# Mutating a nanobody against a Pirellulaceae phosphoesterase

The surface this nanobody covers on a Pirellulaceae phosphoesterase combines an aromatic patch, an exposed strand edge and a helix bearing glutamates. All structures and binding effects described here are computed; none is measured.

Target: MQVGIVSDTHGQSAFAQAAAYVLESFSVEQVLHCGDIGSTGIVEIFSKWPTHYVFGNTDDAREVLREAIEASGGFCYGTMADFELDGRRIGITHGDDAALLTRMIRSHEYALVCSGHTHQKLARQDGPTLVLNPGALFRATQHTVAIVDLQTMQHEIVGV

Starting nanobody: QVQLQESGGGSVQAGGSLKLSCAASGRLSSKYGMGWFRQAPGQDREFVATILTGDVRQYADSVKGRFTISRDNAKNTGYLQMNSLKPEDTAVYYCAAGRKSYDARTGDADYWGQGTQVTVSS

Predicted structure:
């Protein structure tokens, strides 16, 4: 299964739509959104996929966002997601709670830990865990998304 | 209307295995998640496992690595494979189904089974 990973959209529909076109070109089957969603317009853009959301530190209207996410058929986890997909345990947190992110990584219980917040793309291996930040779709030198093949755990960070 | 019926409960020695089944009497759409909850005497009902749309799976920390949730949509049936059973797994196990991911995890499911007893001896 190929998954698309995005973060820090901050309600910027044009950048999010460009990212959605890139994800379509990679034939992703589900999307992970690492927080700082910003608006329900972002939720609509990613509604063509089963999309997993956490909240970031700038997501204020959480009940409105949760309702939109659930109405779209997406998954809203609050501040931390922990689930299995395609035989891989996946953790998501925005990264504003650095202690939580560190605990998830150091637990070595995840195949993939995704975060955002820093607006800086990152991919590294920490024992069994791929630690990934897809970069941001707002206020970054280059806007990026990530693609992960959950069968192989191969990853790619791609410009939008 | 959908009715859920659990089966496969029973008594087993610690370290043993059981497989629970949950058959739905009506058709559940692919938008429904299915989940398992358990309740020991004098305890609150607790989340065990759920399988959501898109084959997304979640587990309580106490069962990770020991329990596996699955479903067969053609048979309208969910399963819970329970391995390496411990006395603290002793409970009535309930199947649940709901349209929202939180309903299956939080106990706000649309449909509930009657429960099946699992007893694990030391």
């Amino acid at each position: 299964m190929q998954v698309g990973i995005v973060s820090d959209t901050h309600g910027q529909s044009a950048f999010a739509q460009a990212a959605a076109y890139v994800l379509e070109s990679f034939s992703v089957e589900q999307v992970l959104h690492c927080g700082d969603i910003g608006s329900t317009g972002i939720v609509e853009i990613f509604s063509k996929w089963p999309t997993h959301y956490v909240f970031g530190n700038t997501d204020d209207a959480r009940e409105v966002l949760r309702e939109a996410i659930e109405a779209s058929g997406g998954f809203c986890y609050g501040t931390m997601a922990d689930f299995e997909l395609d035989g891989r345990r996946i953790g998501i947190t925005h990264g504003d709670d650095a202690a939580l992110l560190t605990r998830m990584i150091r637990s070595h219980e995840y195949a993939l830990v995704c975060s955002g917040h820093t607006h800086q793309k990152l991919a590294r291996q920490d024992g069994p865990t791929l630690v990934l930040n897809p970069g941001a779709l707002f206020r970054a030198t280059q806007h990026t998304v990530a693609i992960v093949d959950l069968q192989t755990m191969q990853h790619e960070i791609v410009g939008v | 209307q959908v009715q859920l019926q659990e089966s496969g409960g029973g008594s087993v020695q610690a370290g043993g295995s059981l497989k629970l089944s949950c058959a739905a009497s009506g058709r559940l759409s692919s938008k429904y998640g299915m989940g398992w909850f358990r309740q020991a005497p004098g305890q609150d009902r607790e989340f065990v496992a759920t399988i959501l749309t898109g084959d997304v799976r979640q587990y309580a920390d106490s069962v990770k690595g020991r329990f596996t949730i699955s479903r067969d949509n053609a048979k309208n049936t969910g399963y819970l494979q329970m391995n390496s059973l411990k006395p603290e797994d002793t409970a009535v196990y309930y199947c649940a189904a709901g349209r929202k991911s939180y309903d299956a995890r939080t106990g706000d499911a649309d449909y509930w089974g009657q429960g099946t007893q699992v007893t694990v001896s030391s």

Numbering is sequential along each chain, not by an antibody scheme. In the binder's CDR2, Leu52 rests on target Phe75, Val56 meets target His52 and Phe83, and Arg57 pairs its backbone with target Glu84. CDR3 lies against target Glu70 and Phe75 to Tyr77. Each mutant is built on and compared with the best design so far, called the parent.

## Val56Tyr + Arg57His + Tyr59Leu

Predicted binding after Val56Tyr + Arg57His + Tyr59Leu is far worse than the parent's, and no reliable pose emerges. Tyrosine may be too large for valine's place against target His52 and Phe83, while histidine could disturb the backbone pairing with target Glu84. The starting design remains the parent.

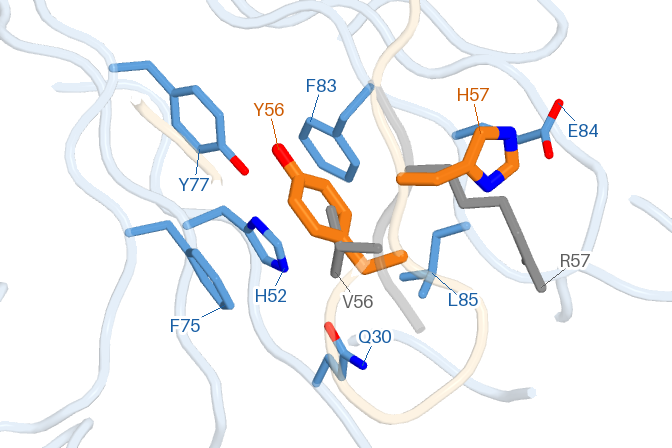
Val56Tyr + Arg57His overlaid on the parent's pose, with old side chains gray, new ones orange and target residues, including His52, Phe83 and Glu84, blue. Here and below, any dashes link polar atoms that lie close in one sampled model; the discussion ignores those that don't recur across predictions.

## Gly54Ala + Tyr102Gly

Computationally, the binder carrying Gly54Ala + Tyr102Gly binds better than the parent. Ala54 keeps a backbone hydrogen bond to target Gln30 and adds packing against target Pro50. Gly102 gives up tyrosine's packing on target Glu70, Cys76 and Tyr77, so that ring appears dispensable. Either mutation could supply the gain, and both are carried forward.

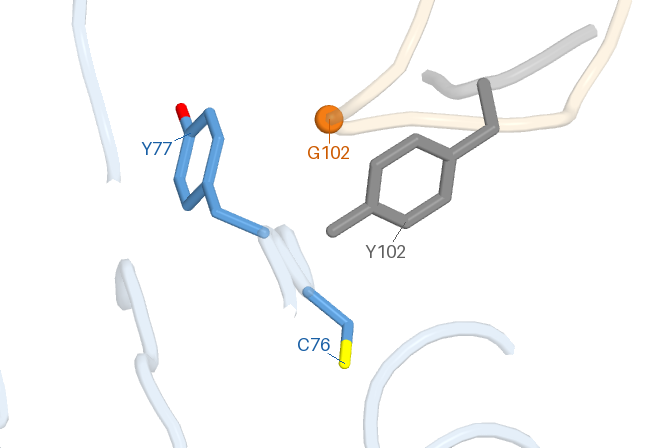
Tyr102Gly beside target Cys76 and Tyr77, with the old binder overlaid on the new pose.

## Val56Leu + Gln58Asn

The expected effect of Val56Leu + Gln58Asn is much weaker binding, with no dependable pose. In the parent, Val56 nestles among target His52, Phe75 and Phe83, and Gln58 hydrogen-bonds to the backbone of target Asp82. Leucine may crowd the rings, or the shorter asparagine may miss its partner. Neither is kept.

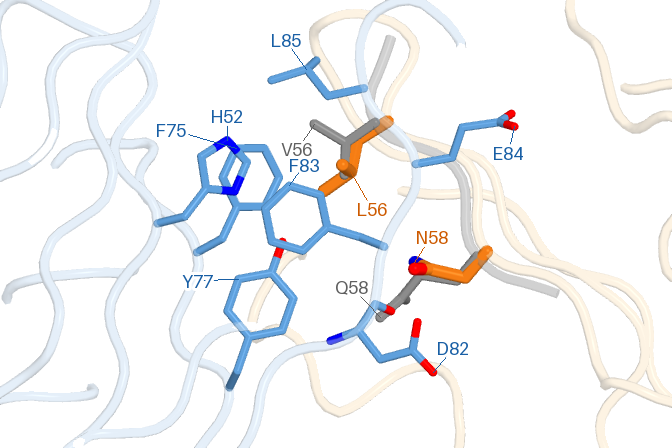
Val56Leu + Gln58Asn near target His52, Phe75, Asp82 and Phe83.

## Arg57Ser + Gly102Asp

Once Arg57Ser + Gly102Asp is in the sequence, predicted affinity is far lower and the pose is uncertain. Serine might support the backbone pairing with target Glu84 less well. Aspartate, replacing a glycine that only grazes the target, may be repelled by the helix glutamates. The parent stays.

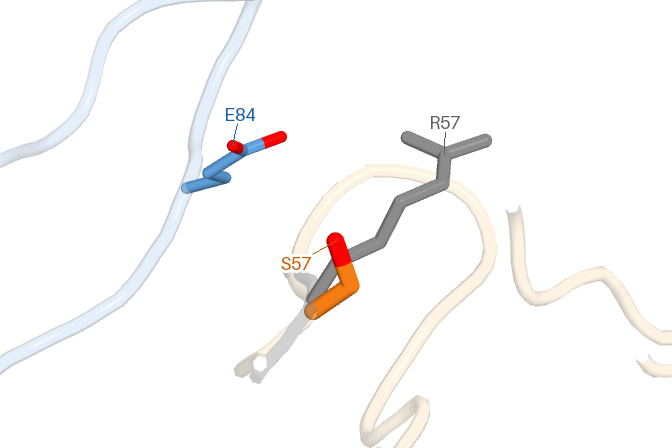
Arg57Ser beside target Glu84.

## Asp55Arg + Gly102Arg

Modelled binding after Asp55Arg + Gly102Arg is better than the parent's. Two marginal positions now form salt bridges: Arg55 with target Glu29, while also leaning on target Met1, and Arg102 with target Glu63, despite the nearby positive charge of target Arg66.

Elsewhere, binder Lys31 gains a salt bridge to target Glu70 and binder Leu52 reaches target Tyr77. Binder Ala54 loses its contacts, and binder Ser101 leaves target Phe75. Better charge matching plausibly outweighs these losses, and this mutant becomes the parent.

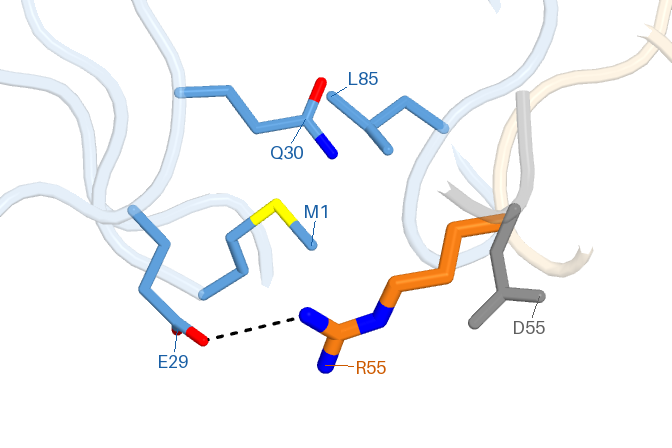
Asp55Arg near target Met1, Glu29 and Gln30.

## Arg57Asn + Lys100Arg

In the calculations, the binder carrying Arg57Asn + Lys100Arg binds far less well than the parent and cannot be placed reliably. Binder Lys100 lies on target Phe75 and hydrogen-bonds to the backbones of target Gly73 and Cys76. Arginine keeps the charge, but its broader tip may not fit, and losing Arg57 could matter as much. Both mutations are dropped.

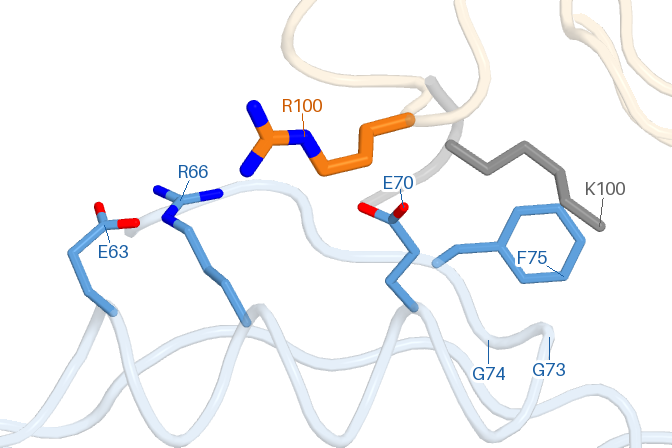
Lys100Arg overlaid on the parent's pose near target Glu70, Gly73 and Phe75.

## Leu52Met + Val56Lys + Lys100Gly

The predicted effect of Leu52Met + Val56Lys + Lys100Gly is much weaker binding, without a trustworthy pose. All three original side chains touch target Phe75. Lysine would bring a charge into the aromatic patch and glycine would remove packing, either of which could be costly. The parent is retained.

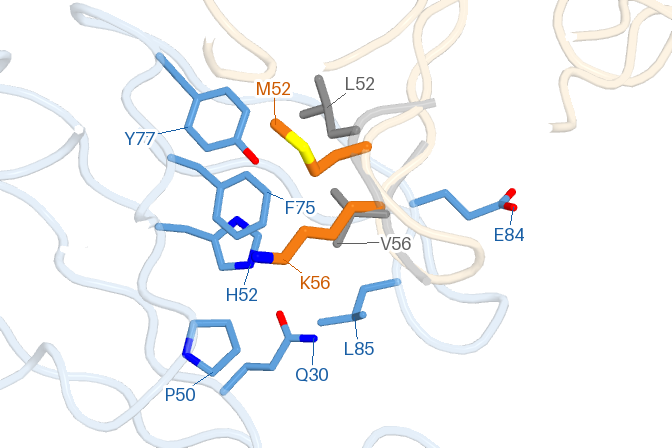
Leu52Met + Val56Lys overlaid on the parent's pose near target His52, Phe75 and Tyr77.

## Leu52Ile + Arg105Pro

With Leu52Ile + Arg105Pro in place, computed affinity is far lower and no clear pose remains. Isoleucine branches closer to the backbone than leucine, which may spoil the fit on target Phe75 and Tyr77. Proline cannot donate arginine's hydrogen bond to the backbone of target Met80. The mutant is set aside.

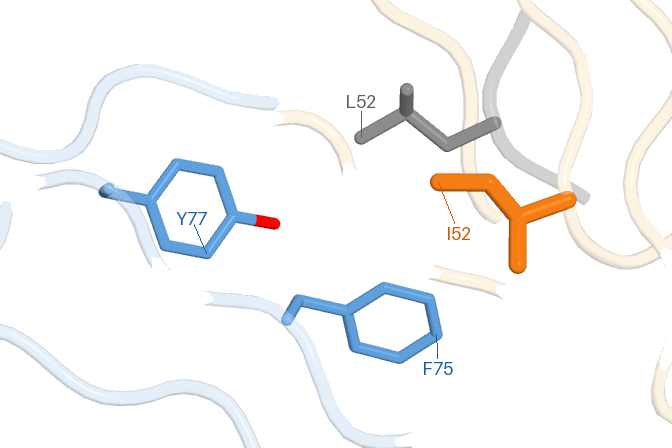
Leu52Ile beside target Phe75 and Tyr77.

## Lys31Tyr + Asp103Asn

Binding after Lys31Tyr + Asp103Asn is predicted to be far worse than the parent's, with the pose unresolved. Tyrosine cannot replace lysine's salt bridge to target Glu70. Asparagine could in principle keep Asp103's backbone bond to target Cys76 and its packing on target Tyr77, though the lost charge may matter. Neither is adopted.

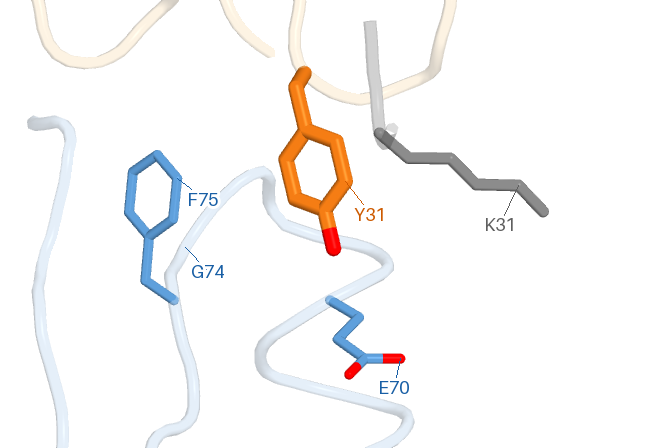
Lys31Tyr near target Glu70, Gly74 and Phe75.

## Leu52Gly + Gln58Tyr + Arg99Phe

As modelled, the binder carrying Leu52Gly + Gln58Tyr + Arg99Phe binds much more poorly than the parent and lacks a credible pose. Three interactions are probably lost together: leucine's packing on target Phe75 and Tyr77, glutamine's hydrogen bond to target Asp82, and arginine's salt bridge to target Glu70. The parent stands.

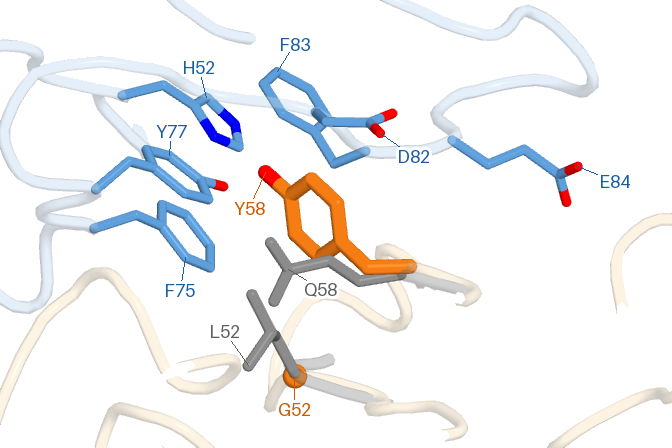
Leu52Gly + Gln58Tyr overlaid on the parent's pose near target Phe75, Tyr77, Asp82 and Phe83.

## Tyr59Thr + Asp103Gly

Tyr59Thr + Asp103Gly is expected to weaken binding greatly, and the complex cannot be modelled with confidence. Tyr59 only brushes target Glu84, whereas Asp103 holds target Cys76 and Tyr77. Glycine may loosen CDR3, although the tyrosine could also support the nanobody's own fold. Both mutations are discarded.

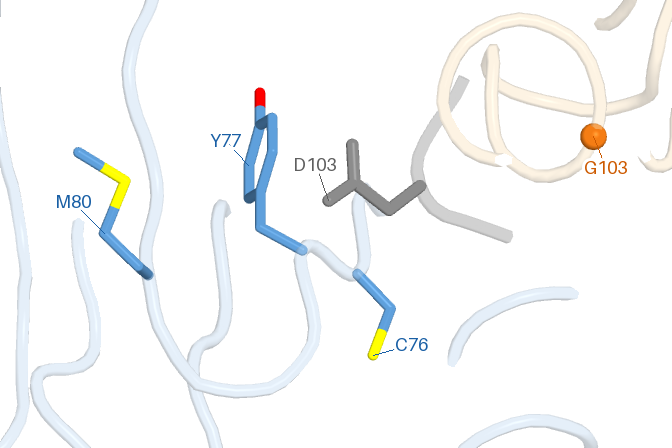
Asp103Gly overlaid on the parent's pose near target Cys76, Tyr77 and Met80.

## Leu52Ile + Arg55Ile + Arg99Phe

Once Leu52Ile + Arg55Ile + Arg99Phe is introduced, predicted affinity falls steeply and the pose is unreliable. Replacing the arginines with hydrophobic residues forfeits salt bridges to target Glu29 and Glu70. That could explain the result, so the cost of Leu52Ile on the aromatic patch remains unknown. The parent is unchanged.

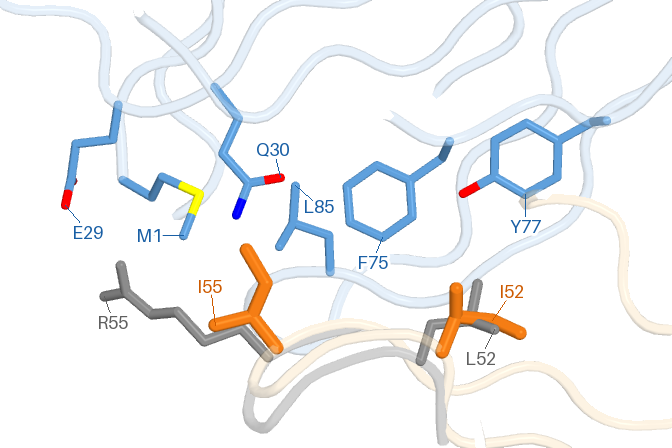
Leu52Ile + Arg55Ile overlaid on the parent's pose near target Met1, Glu29, Phe75 and Tyr77.

## Thr53Asp + Arg55Lys + Ala104Pro

Computed binding after Thr53Asp + Arg55Lys + Ala104Pro is better than the parent's. Asp53 touches target Phe75 as threonine does, Lys55 preserves the contacts with target Met1 and Glu29, and binder position 104 has no lasting target contact before or after. These contacts do not explain the gain, though proline might steady CDR3. All three mutations pass into the new parent.

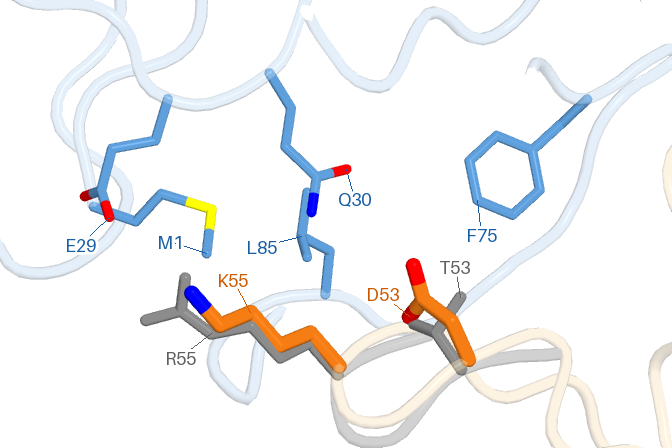
Thr53Asp + Arg55Lys near target Met1, Glu29 and Phe75.

## Lys55Leu + Arg99Lys + Arg102Tyr

The modelled effect of Lys55Leu + Arg99Lys + Arg102Tyr is much weaker binding. Lys99 maintains the salt bridge to target Glu70, but Leu55 loses the one to target Glu29. Tyr102 trades its bridge to target Glu63 for a hydrogen bond, and binder Ser101 loses its hydrogen bond to target Glu70. The missing charge pairs are a plausible cause, and the parent stays.

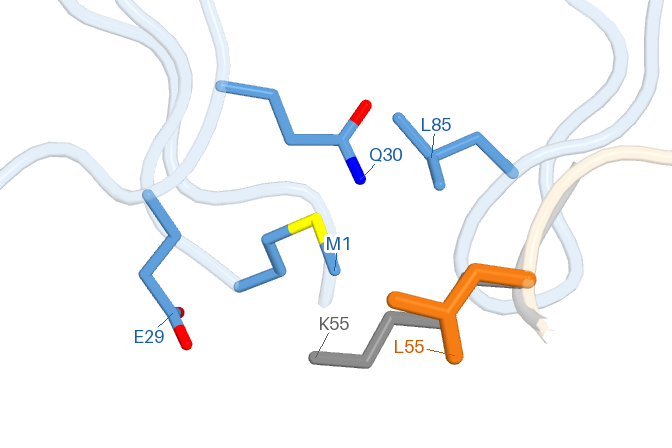
Lys55Leu near target Met1, Glu29 and Leu85.

## Leu52Lys + Asp103Thr

With Leu52Lys + Asp103Thr in the sequence, expected affinity is far lower, and no convincing pose appears. Lysine puts a charge where leucine covers target Phe75 and Tyr77, while branched threonine may distort the backbone pairing with target Cys76. Neither is carried forward.

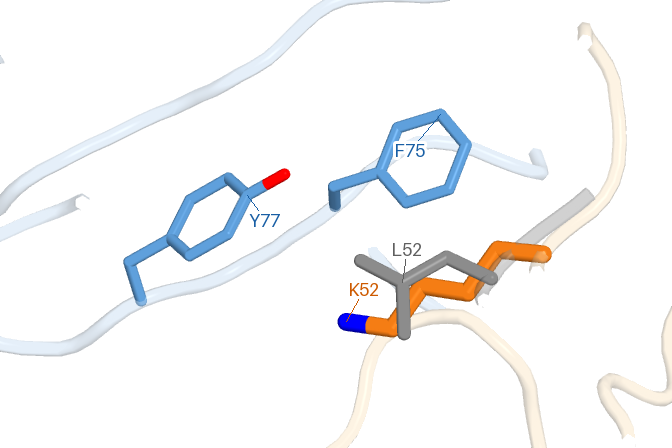
Leu52Lys beside target Phe75 and Tyr77.

## Lys55Arg + Arg57Asp + Ser101Asp

Predicted binding after Lys55Arg + Arg57Asp + Ser101Asp is far worse than the parent's, leaving the pose in doubt. Arg55 is tolerated in an earlier parent, so suspicion falls on the aspartates. They replace residues hydrogen-bonded to target Glu84 and Glu70, and probably set acid against acid. The mutant is dropped.

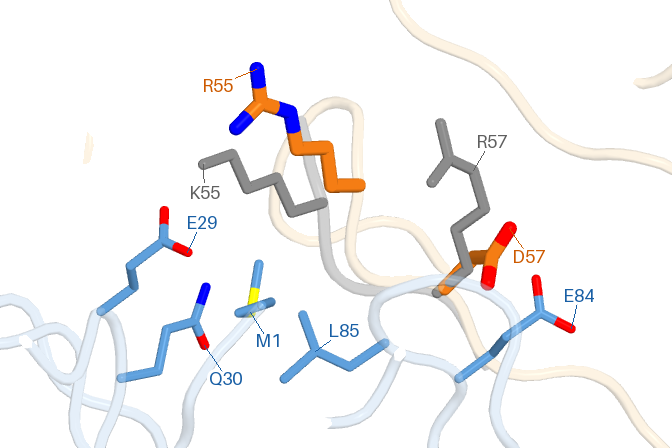
Lys55Arg + Arg57Asp overlaid on the parent's pose near target Met1, Glu29 and Glu84.

## Arg57Leu + Lys100Ile + Asp103Gly

Computationally, the binder carrying Arg57Leu + Lys100Ile + Asp103Gly binds far less well than the parent and has no well-defined pose. All three original residues make backbone pairings, Arg57 with target Glu84 and the others with target Cys76. The new residues may favor other backbone shapes, and they also remove two positive charges facing an acidic site. The parent is kept.

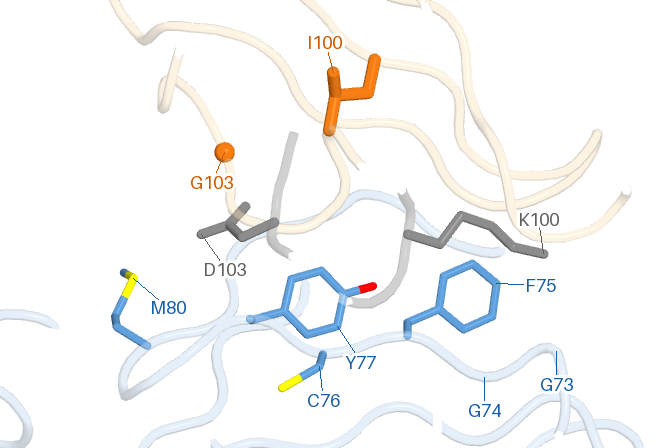
Lys100Ile + Asp103Gly overlaid on the parent's pose near target Gly73, Phe75, Cys76 and Tyr77.

## The final design

The best design carries Thr53Asp + Gly54Ala + Asp55Lys + Tyr102Arg + Ala104Pro. It is predicted to bind far better than the starting nanobody, and its interface is modelled with confidence.

Final sequence: QVQLQESGGGSVQAGGSLKLSCAASGRLSSKYGMGWFRQAPGQDREFVATILDAKVRQYADSVKGRFTISRDNAKNTGYLQMNSLKPEDTAVYYCAAGRKSRDPRTGDADYWGQGTQVTVSS

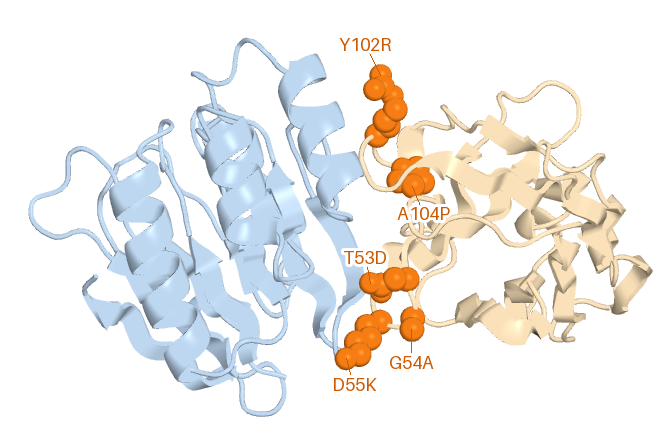
The final complex, with the target pale blue, the binder pale orange and side chains that differ from the start as orange spheres.

## What this target wants from a binder

The predictions favor positive side chains facing the target's glutamates: lysine or arginine at binder position 55 for target Glu29, arginine at 102 for target Glu63, and binder Lys31 and Arg99 for target Glu70, assisted by a hydrogen bond from binder Ser101. On the aromatic patch of target His52, Phe75, Tyr77 and Phe83, they favor keeping the binder's aliphatic Leu52 and Val56.

They also favor preserving hydrogen bonds to the target's backbone. Binder Arg57 and Gln58 hold the strand edge, while binder Lys100, Asp103 and Arg105 hold the stretch from target Gly73 to Met80.

Because every mutant combines mutations, these individual preferences are inferences. Taken together, the predictions argue against charge or altered shape at binder positions 52 and 56, acids at 57, 101 and 102, uncharged replacements for the salt-bridging residues, and even conservative swaps among the residues that grip the target's backbone.